The target is the KH-like domain of Der, a GTPase from Campylobacter lari.

Target sequence: QKIPTAKLNALVEEATRAHPLPHDYGKLVKIYYAVQYDLAPPKIALIMNRPKALHFSYKRYLQNQIRKQFNFEGVPLIIVSRKKG

Starting minibinder, 94 residues: MRREVRRLRRLFRRARREREVRRAFREILRFLRRERRRSSKKRLIQSLIEFLEILQEQFEEYVEDFGEEGLEEVLRDLADYVDEILRYFERLFQ

Predicted complex (target, then binder):
């Protein structure tokens, strides 16, 4: 199953508004956009300014938010963070 | 197969130190790579291997930055991820 990119990004924006990313050494941590780049099992990349600041617990939080809107029962979801350019 | 998968899941859930986690990753990856050679579902198993390799990289990055600080929470999350991967692997053969 592939999540439409627009819906994925709307979900991530809502999730980060509800549970803000913590600052990394006083610096803002921002997700620029998200994209699903594999289907079976699904892999999701978050393009960020500070990808190392995205901890396991926050990745788990985002997985849970995705599972609330999209049926991935019994399918692992992996979230990776990548630096923009 | 099911007994070996159950043992590997338990191995990961019982790991509490960096060394134990690294050993658990090594054993699970060795198991999946062996099963990939035997199976017609090579691409699916390869994707699970890639998931574990990503998790292993994320674990090493965490430890590099934080050492053992907050490790208990990381291990709990990591065990859940690994459990999802191994449950999916079992379903490939159901």
């Amino acid at each position: 199953q592939k999540i439409p990119t627009a819906k994925l990004n709307a979900l991530v924006e809502e999730a980060t508004r509800a549970h803000p990313l913590p600052h990394d050494y006083g610096k803002l941590v921002k997700i620029y956009y998200a994209v699903q780049y594999d289907l079976a099992p699904p892999k999701i990349a978050l393009i960020m300014n500070r990808p190392k600041a995205l901890h396991f617990s926050y990745k788990r939080y985002l997985q849970n938010q995705i599972r609330k809107q999209f049926n991935f029962e019994g399918v692992p979801l992996i979230i990776v963070s990548r630096k923009k350019g | 197969m099911r007994r070996e998968v159950r043992r590997l899941r338990r191995l990961f859930r019982r790991a509490r130190r960096e060394r134990e986690v690294r050993r658990a990753f090594r054993e699970i990856l060795r198991f999946l790579r062996r099963e990939r050679r035997r199976s017609s579902k090579k691409r699916l198993i390869q994707s699970l291997i890639e998931f574990l390799e990503i998790l292993q990289e994320q674990f090493e990055e965490y430890v590099e930055d934080f050492g053992e600080e907050g490790l208990e929470e990381v291990l709990r999350d990591l065990a859940d991820y690994v459990d999802e991967i191994l449950r999916y692997f079992e379903r490939l053969f159901q």

The site on the target combines a helix bearing Phe56, Lys59, Arg60, Gln63 and Arg67, strands bearing Asp38, Lys43, Ile78 and Val80, and loops around Pro41 and Pro76. The binder meets it with helices 3 and 4. All structures and binding outcomes here are computed, not measured. Each variant is built on and compared with the parent sequence, meaning the best design so far, and substitutions are always in the binder.

Q: Binder Phe51 lies against target Pro41, Lys43, Pro76, Leu77 and Ile78. Binder Leu55 touches target Ile78, Ile85 grazes target Pro76, and Tyr88 covers target Pro41 and Pro76. Does F51V+L55V+I85V+Y88M hurt binding?

A: Yes, it hurts predicted binding badly, and no reliable complex emerges. Trimming so many hydrophobic side chains together may weaken the interface or the binder's own packing.

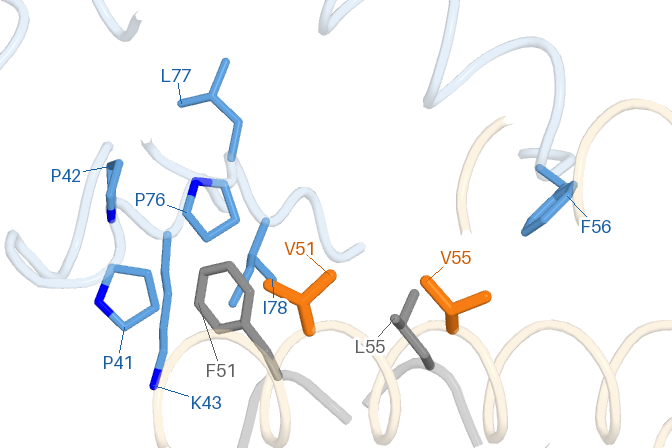
F51V and L55V near target Pro41, Phe56 and Ile78, with old side chains gray, new ones orange and target residues blue. The close-ups each come from a single predicted structure, whose polar contacts are dashed; only those that persist from model to model count as bonds in the text.

Q: Binder Phe51 covers the target patch from Pro41 to Ile78, and Gln58 hydrogen-bonds to target Lys59. Binder Gln58 and Val74 touch target Phe56, which binder Asp77 only brushes. Is the F51A+Q58E+V74F+D77E variant a poorer binder than the parent sequence?

A: No, it is predicted to be far better, and becomes the parent sequence. Ala51 touches target Ile78, Glu58 forms a salt bridge with target Lys59, and Phe74 and Glu77 meet target Phe56. Binder Ser47 gains hydrogen bonds to target Asp38, Lys43 and the Ala40 backbone. Removing the ring may let helix 3 settle closer, though no single substitution can take the credit.

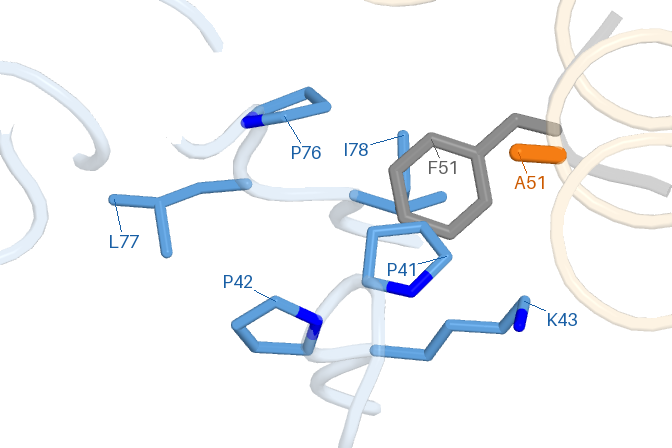
F51A beside target Pro41, Lys43 and Ile78.

Q: Binder Ala51 touches target Ile78, Ile54 rests on target Lys43, Ile78 and Val80, Leu78 meets target Phe56, and Arg76 has no lasting contact. Does A51L+I54E+R76E+L78F cost us anything in binding?

A: Yes, much predicted binding is lost. Glu54 pairs with target Lys59, but the hydrophobic contacts at that position go, as do binder Ser47's hydrogen bonds. Added charge and bulk probably unseat helix 3.

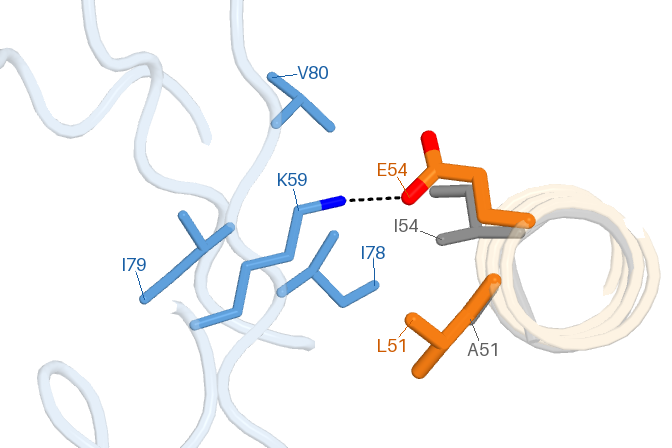
I54E and A51L near target Lys59, Ile78 and Val80, with the old binder laid onto the new pose.

Q: Binder Glu84 forms salt bridges with target Arg60 and Arg67. How would you characterise the effect of E84K on binding?

A: Unfavourable: modelled binding suffers. Lys84 touches target Pro76 but brings positive charge near target Arg67, probably turning attraction into repulsion.

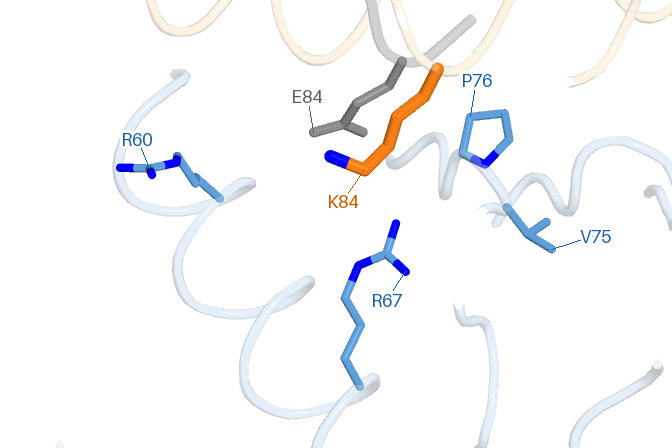
E84K beside target Arg60, Arg67 and Pro76.

Q: Binder Glu4, in helix 1, makes no persistent target contact. Does the E4Y variant gain or lose affinity?

A: Neither; predicted affinity is about the same, and the parent sequence stays. Tyr4 is also away from the target, which likely explains the indifference.

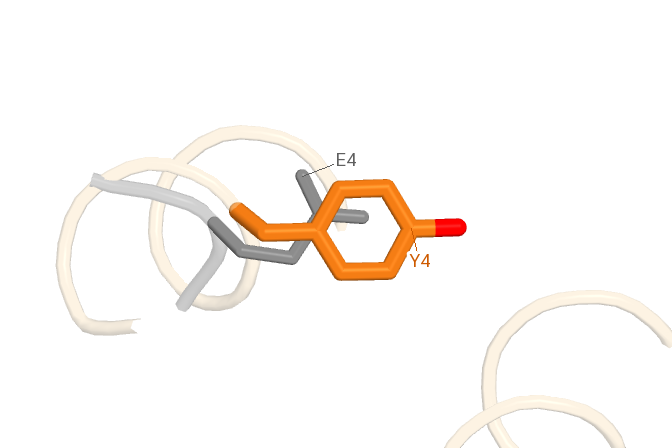
E4Y, with no target residue near enough to draw.

Q: Binder Tyr81 touches target Phe56, Arg60 and Ile78, and hydrogen-bonds to target Gln63 and the Leu77 backbone. Does Y81Q hurt binding?

A: No, it helps predicted binding and is carried forward. Gln81 keeps only the bond to target Gln63, while binder Tyr62 now reaches target Phe56. The slimmer side chain may let its neighbours fit better.

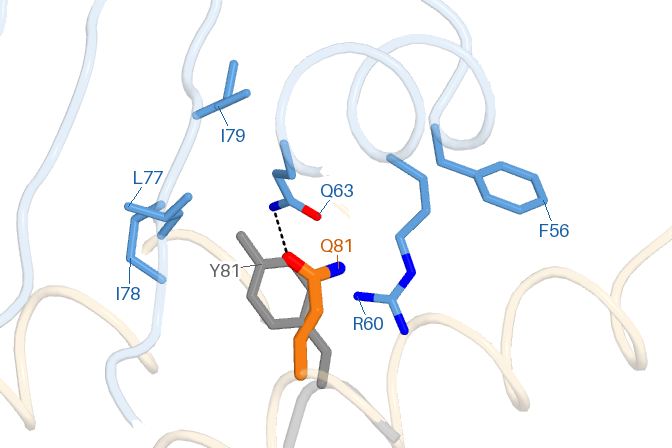
Y81Q among target Phe56, Gln63 and Leu77.

Q: Binder Phe74 touches target Phe56, Asp80 pairs with target Arg60, Glu84 pairs with target Arg67, and Arg91 hydrogen-bonds to the target's Gly74 backbone. Is the F74Y+D80L+E84A+R91P variant a poorer binder than the parent sequence?

A: Yes, it is predicted to be far poorer. Tyr74 still meets target Phe56, but those salt bridges and the backbone bond vanish. Lost charge pairing is a likely contributor, and proline may also disturb the end of helix 4.

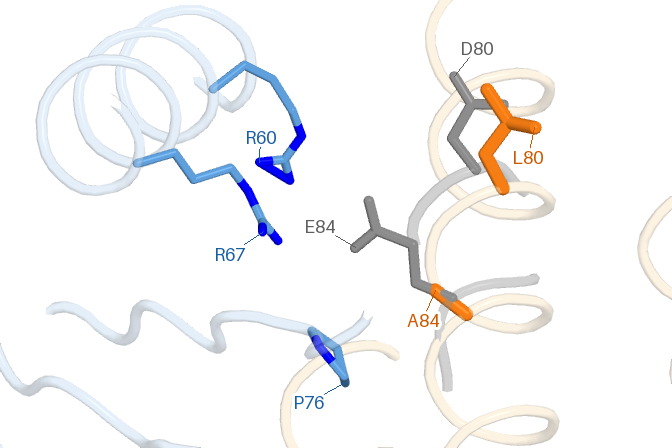
E84A and D80L facing target Arg60, Arg67 and Pro76.

Q: Binder Glu84 pairs with target Arg67 and leans on target Pro76. Does E84D cost us anything in binding?

A: Yes, predicted binding falls. Asp84 keeps the proline contact but loses the salt bridge. Being one carbon shorter, it apparently has the charge without the reach.

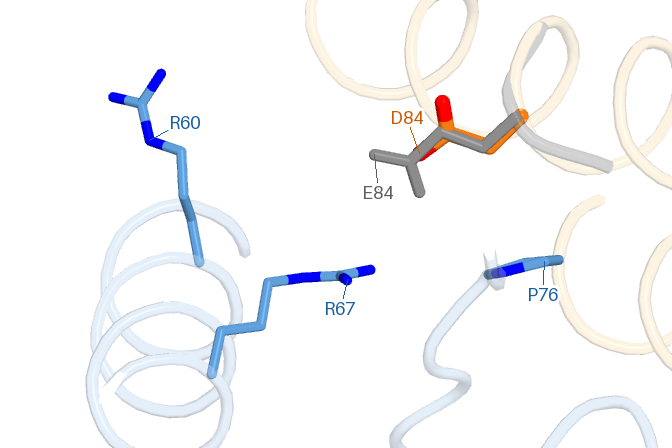
E84D beside target Arg60, Arg67 and Pro76.

Q: Binder Ile54 sits against target Lys43, Ile78 and Val80. How would you characterise the effect of I54M?

A: Strongly unfavourable: computed binding suffers. Met54 retains target Ile78 and Val80 but leaves Lys43, and binder Ser47 loses its hydrogen bonds. Branched isoleucine may position helix 3 in a way that long, flexible methionine cannot.

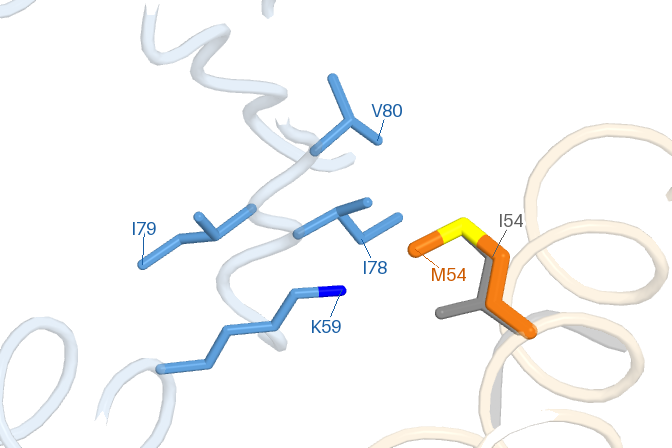
I54M near target Ile78 and Val80, with the old binder laid onto the new pose.

Q: Binder Tyr62 and Glu77 touch target Phe56, Glu77 and Asp80 pair with target Arg60, and Gln81 bonds to target Gln63. Does the Y62F+E77Y+D80K+Q81Y variant gain or lose affinity?

A: It loses a great deal of predicted affinity. Contacts with target Phe56 and Gln63 persist, but neither Tyr77 nor Lys80 pairs with target Arg60. The charge reversal and the return of Tyr81 may both contribute.

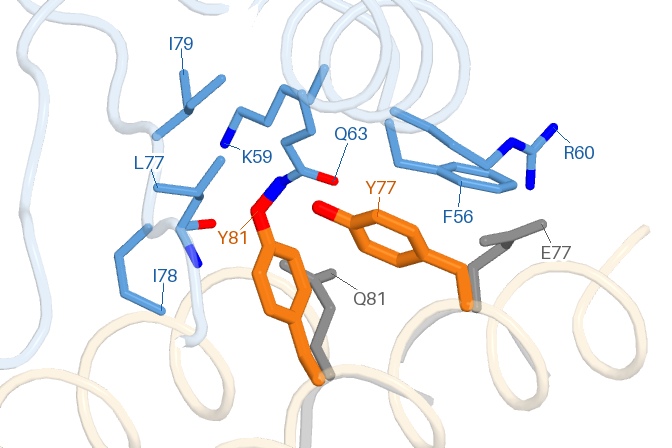
E77Y and Q81Y near target Phe56, Arg60 and Gln63.

Q: Binder Ser47 hydrogen-bonds to target Asp38, Ala40 and Lys43, Ile54 rests on the target strands, Asp80 pairs with target Arg60, and Ile85 touches target Pro76. Does S47Y+I54M+D80Q+I85Q hurt binding?

A: Yes, predicted binding drops sharply, and the binder cannot be placed with confidence. I54M is already harmful alone, and tyrosine probably cannot fit where serine makes its close bonds.

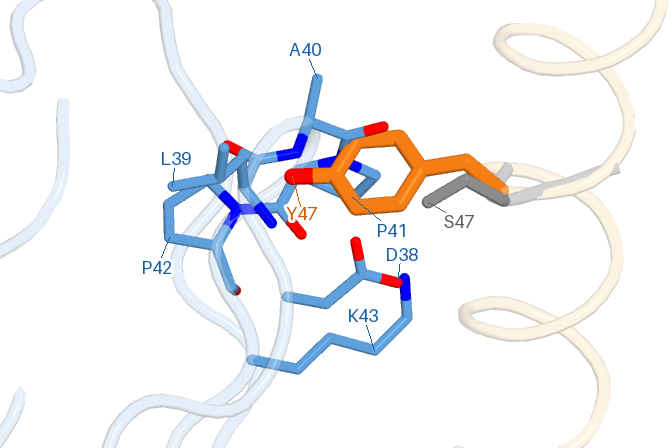
S47Y near target Asp38, Ala40 and Lys43, with the variant laid onto the earlier design's pose.

Q: Binder Ala51 touches target Ile78 and Gln81 bonds to target Gln63, while binder Lys42 and Leu55 lack stable contacts. Is the K42S+A51H+L55A+Q81Y variant a poorer binder than the parent sequence?

A: Yes, it is computed to be much poorer. With no trustworthy pose, contacts cannot explain why, though bulk at binder positions 51 and 81 is suspect.

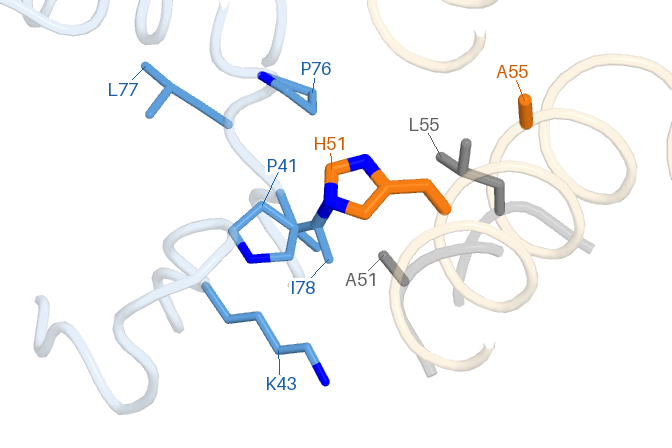
A51H and L55A near target Pro41, Lys43 and Ile78.

Q: Binder Ala51 meets target Ile78, Glu58 pairs with target Lys59, Gln81 bonds to target Gln63, and binder Leu55 has no regular partner. Does A51Y+L55A+E58Q+Q81Y cost us anything in binding?

A: Yes, the predicted loss is large. Tyr51 fills the patch once covered by phenylalanine and bonds to the target backbone at Pro41 and Pro42, while Gln58 and Tyr81 touch target Phe56. These gains seem not to repay the loss of binder Ser47's hydrogen bonds and the salt bridge to target Lys59.

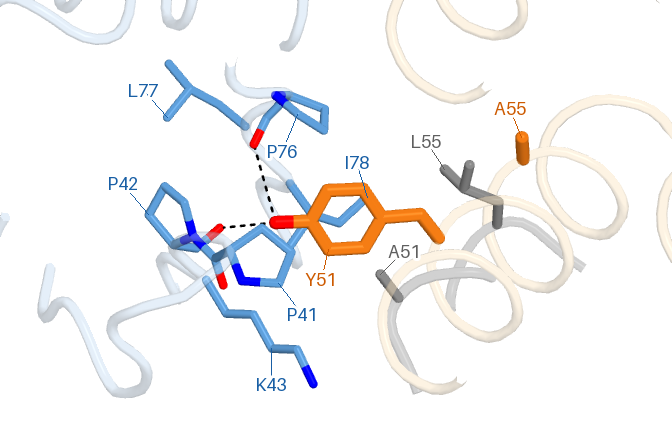
A51Y and L55A near target Pro41, Pro42 and Ile78.

Q: Binder Glu77 touches target Phe56 and forms a salt bridge with target Arg60. How would you characterise the effect of E77N?

A: Favourable: predicted binding improves, and the substitution joins the parent sequence. Asn77 stays against target Phe56 without the salt bridge, so the contacts do not explain the gain. Binder Asp80 already pairs with target Arg60, perhaps making another acid dispensable.

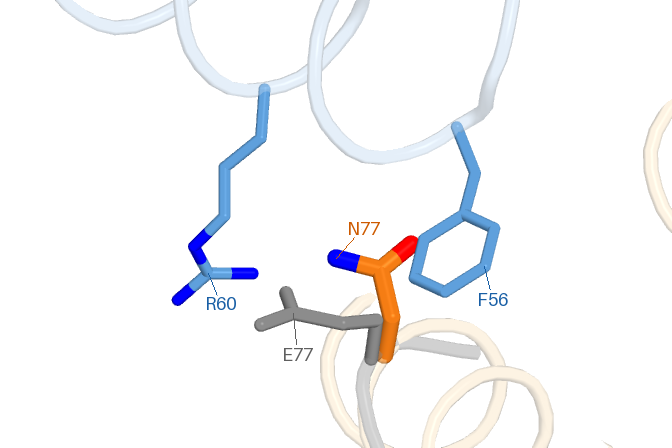
E77N beside target Phe56 and Arg60.

Q: Binder Gln81 now only skims target Gln63 and Leu77. Does the Q81Y variant gain or lose affinity?

A: It loses much of its predicted affinity. Tyr81 bonds to target Gln63 and the Leu77 backbone and touches target Phe56 and Ile78. However, binder Tyr62 and Glu73 leave target Phe56, and binder Glu84 leaves target Pro76. The ring seems to make its contacts at its neighbours' expense.

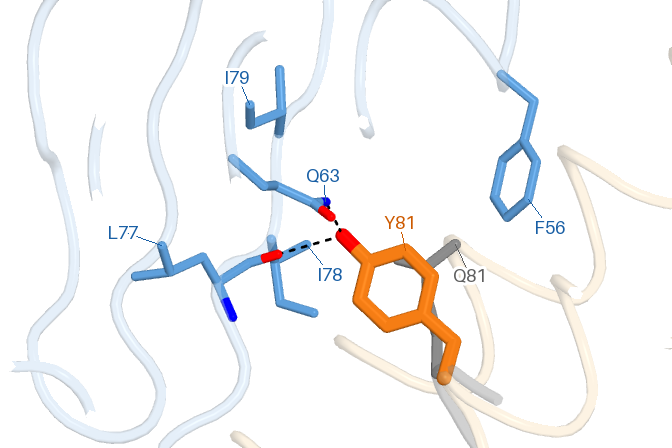
Q81Y among target Phe56, Gln63, Leu77 and Ile78.

Q: Binder Ala51 sets its methyl group against target Ile78. Does A51W hurt binding?

A: Yes, it severely hurts modelled binding. The binder shifts, Trp51 meets target Pro76 instead, and binder Ser47 loses its hydrogen bonds. The indole is probably too large for the original arrangement.

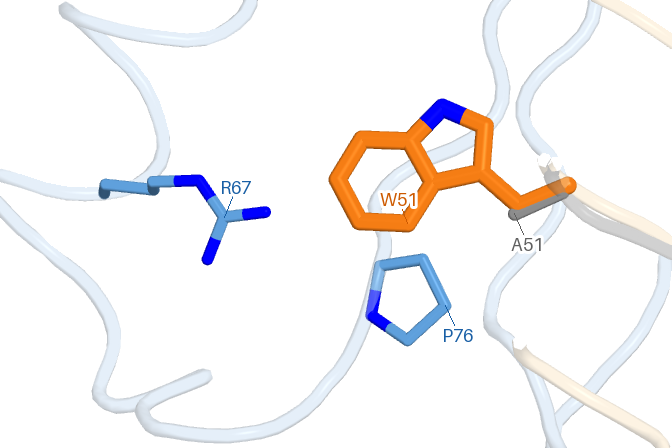
A51W near target Arg67 and Pro76, with the old binder laid onto the new pose.

Q: Binder Ala51 touches target Ile78, one helical turn from binder Ser47. Is the A51H variant a poorer binder than the parent sequence?

A: Yes, it is predicted to be far poorer. His51 touches target Pro41, Lys43 and Ile78 and bonds to the Pro42 backbone, but binder Ser47 and Tyr88 both lose hold of target Ala40. Even this smaller ring may prop the binder away from the loop.

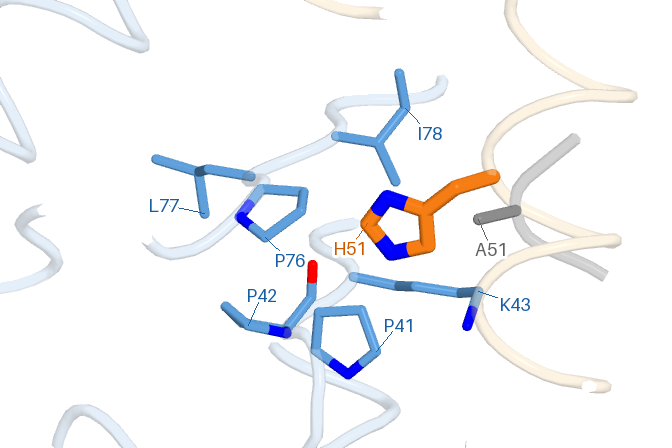
A51H beside target Pro41, Pro42, Lys43 and Ile78.

The best design carries F51A+Q58E+V74F+D77N+Y81Q and is predicted to bind far better than the starting design.

Final sequence: MRREVRRLRRLFRRARREREVRRAFREILRFLRRERRRSSKKRLIQSLIEALEILQEEFEEYVEDFGEEGLEEFLRNLADQVDEILRYFERLFQ

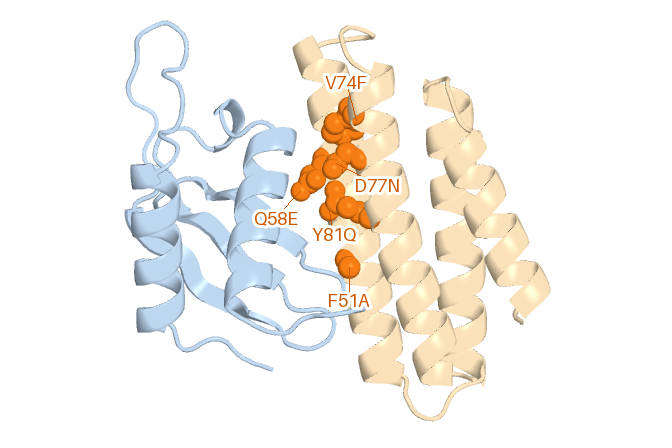
The final complex, with the target pale blue, the binder pale orange and side chains that differ from the start as orange spheres.

On binder helix 3, the predictions favour a close fit: a small alanine at 51, a branched isoleucine at 54 against target Ile78 and Val80, and a serine at 47 bonding to target Asp38, Ala40 and Lys43. On helix 4, they favour glutamine over tyrosine at 81, asparagine over glutamate at 77, and an acid at 84 long enough to reach target Arg67.

The favoured design also pairs binder Glu58 and Asp80 with target Lys59 and Arg60, sets binder Tyr62 and Phe74 against target Phe56, and lays binder Tyr88 over the target's proline-bearing loops, although none of these is tested alone.

The predictions argue against rings at binder position 51, methionine at 54, and a positive or shortened side chain at 84. Above all, they discourage bulky residues that gain contacts for themselves while displacing those around them.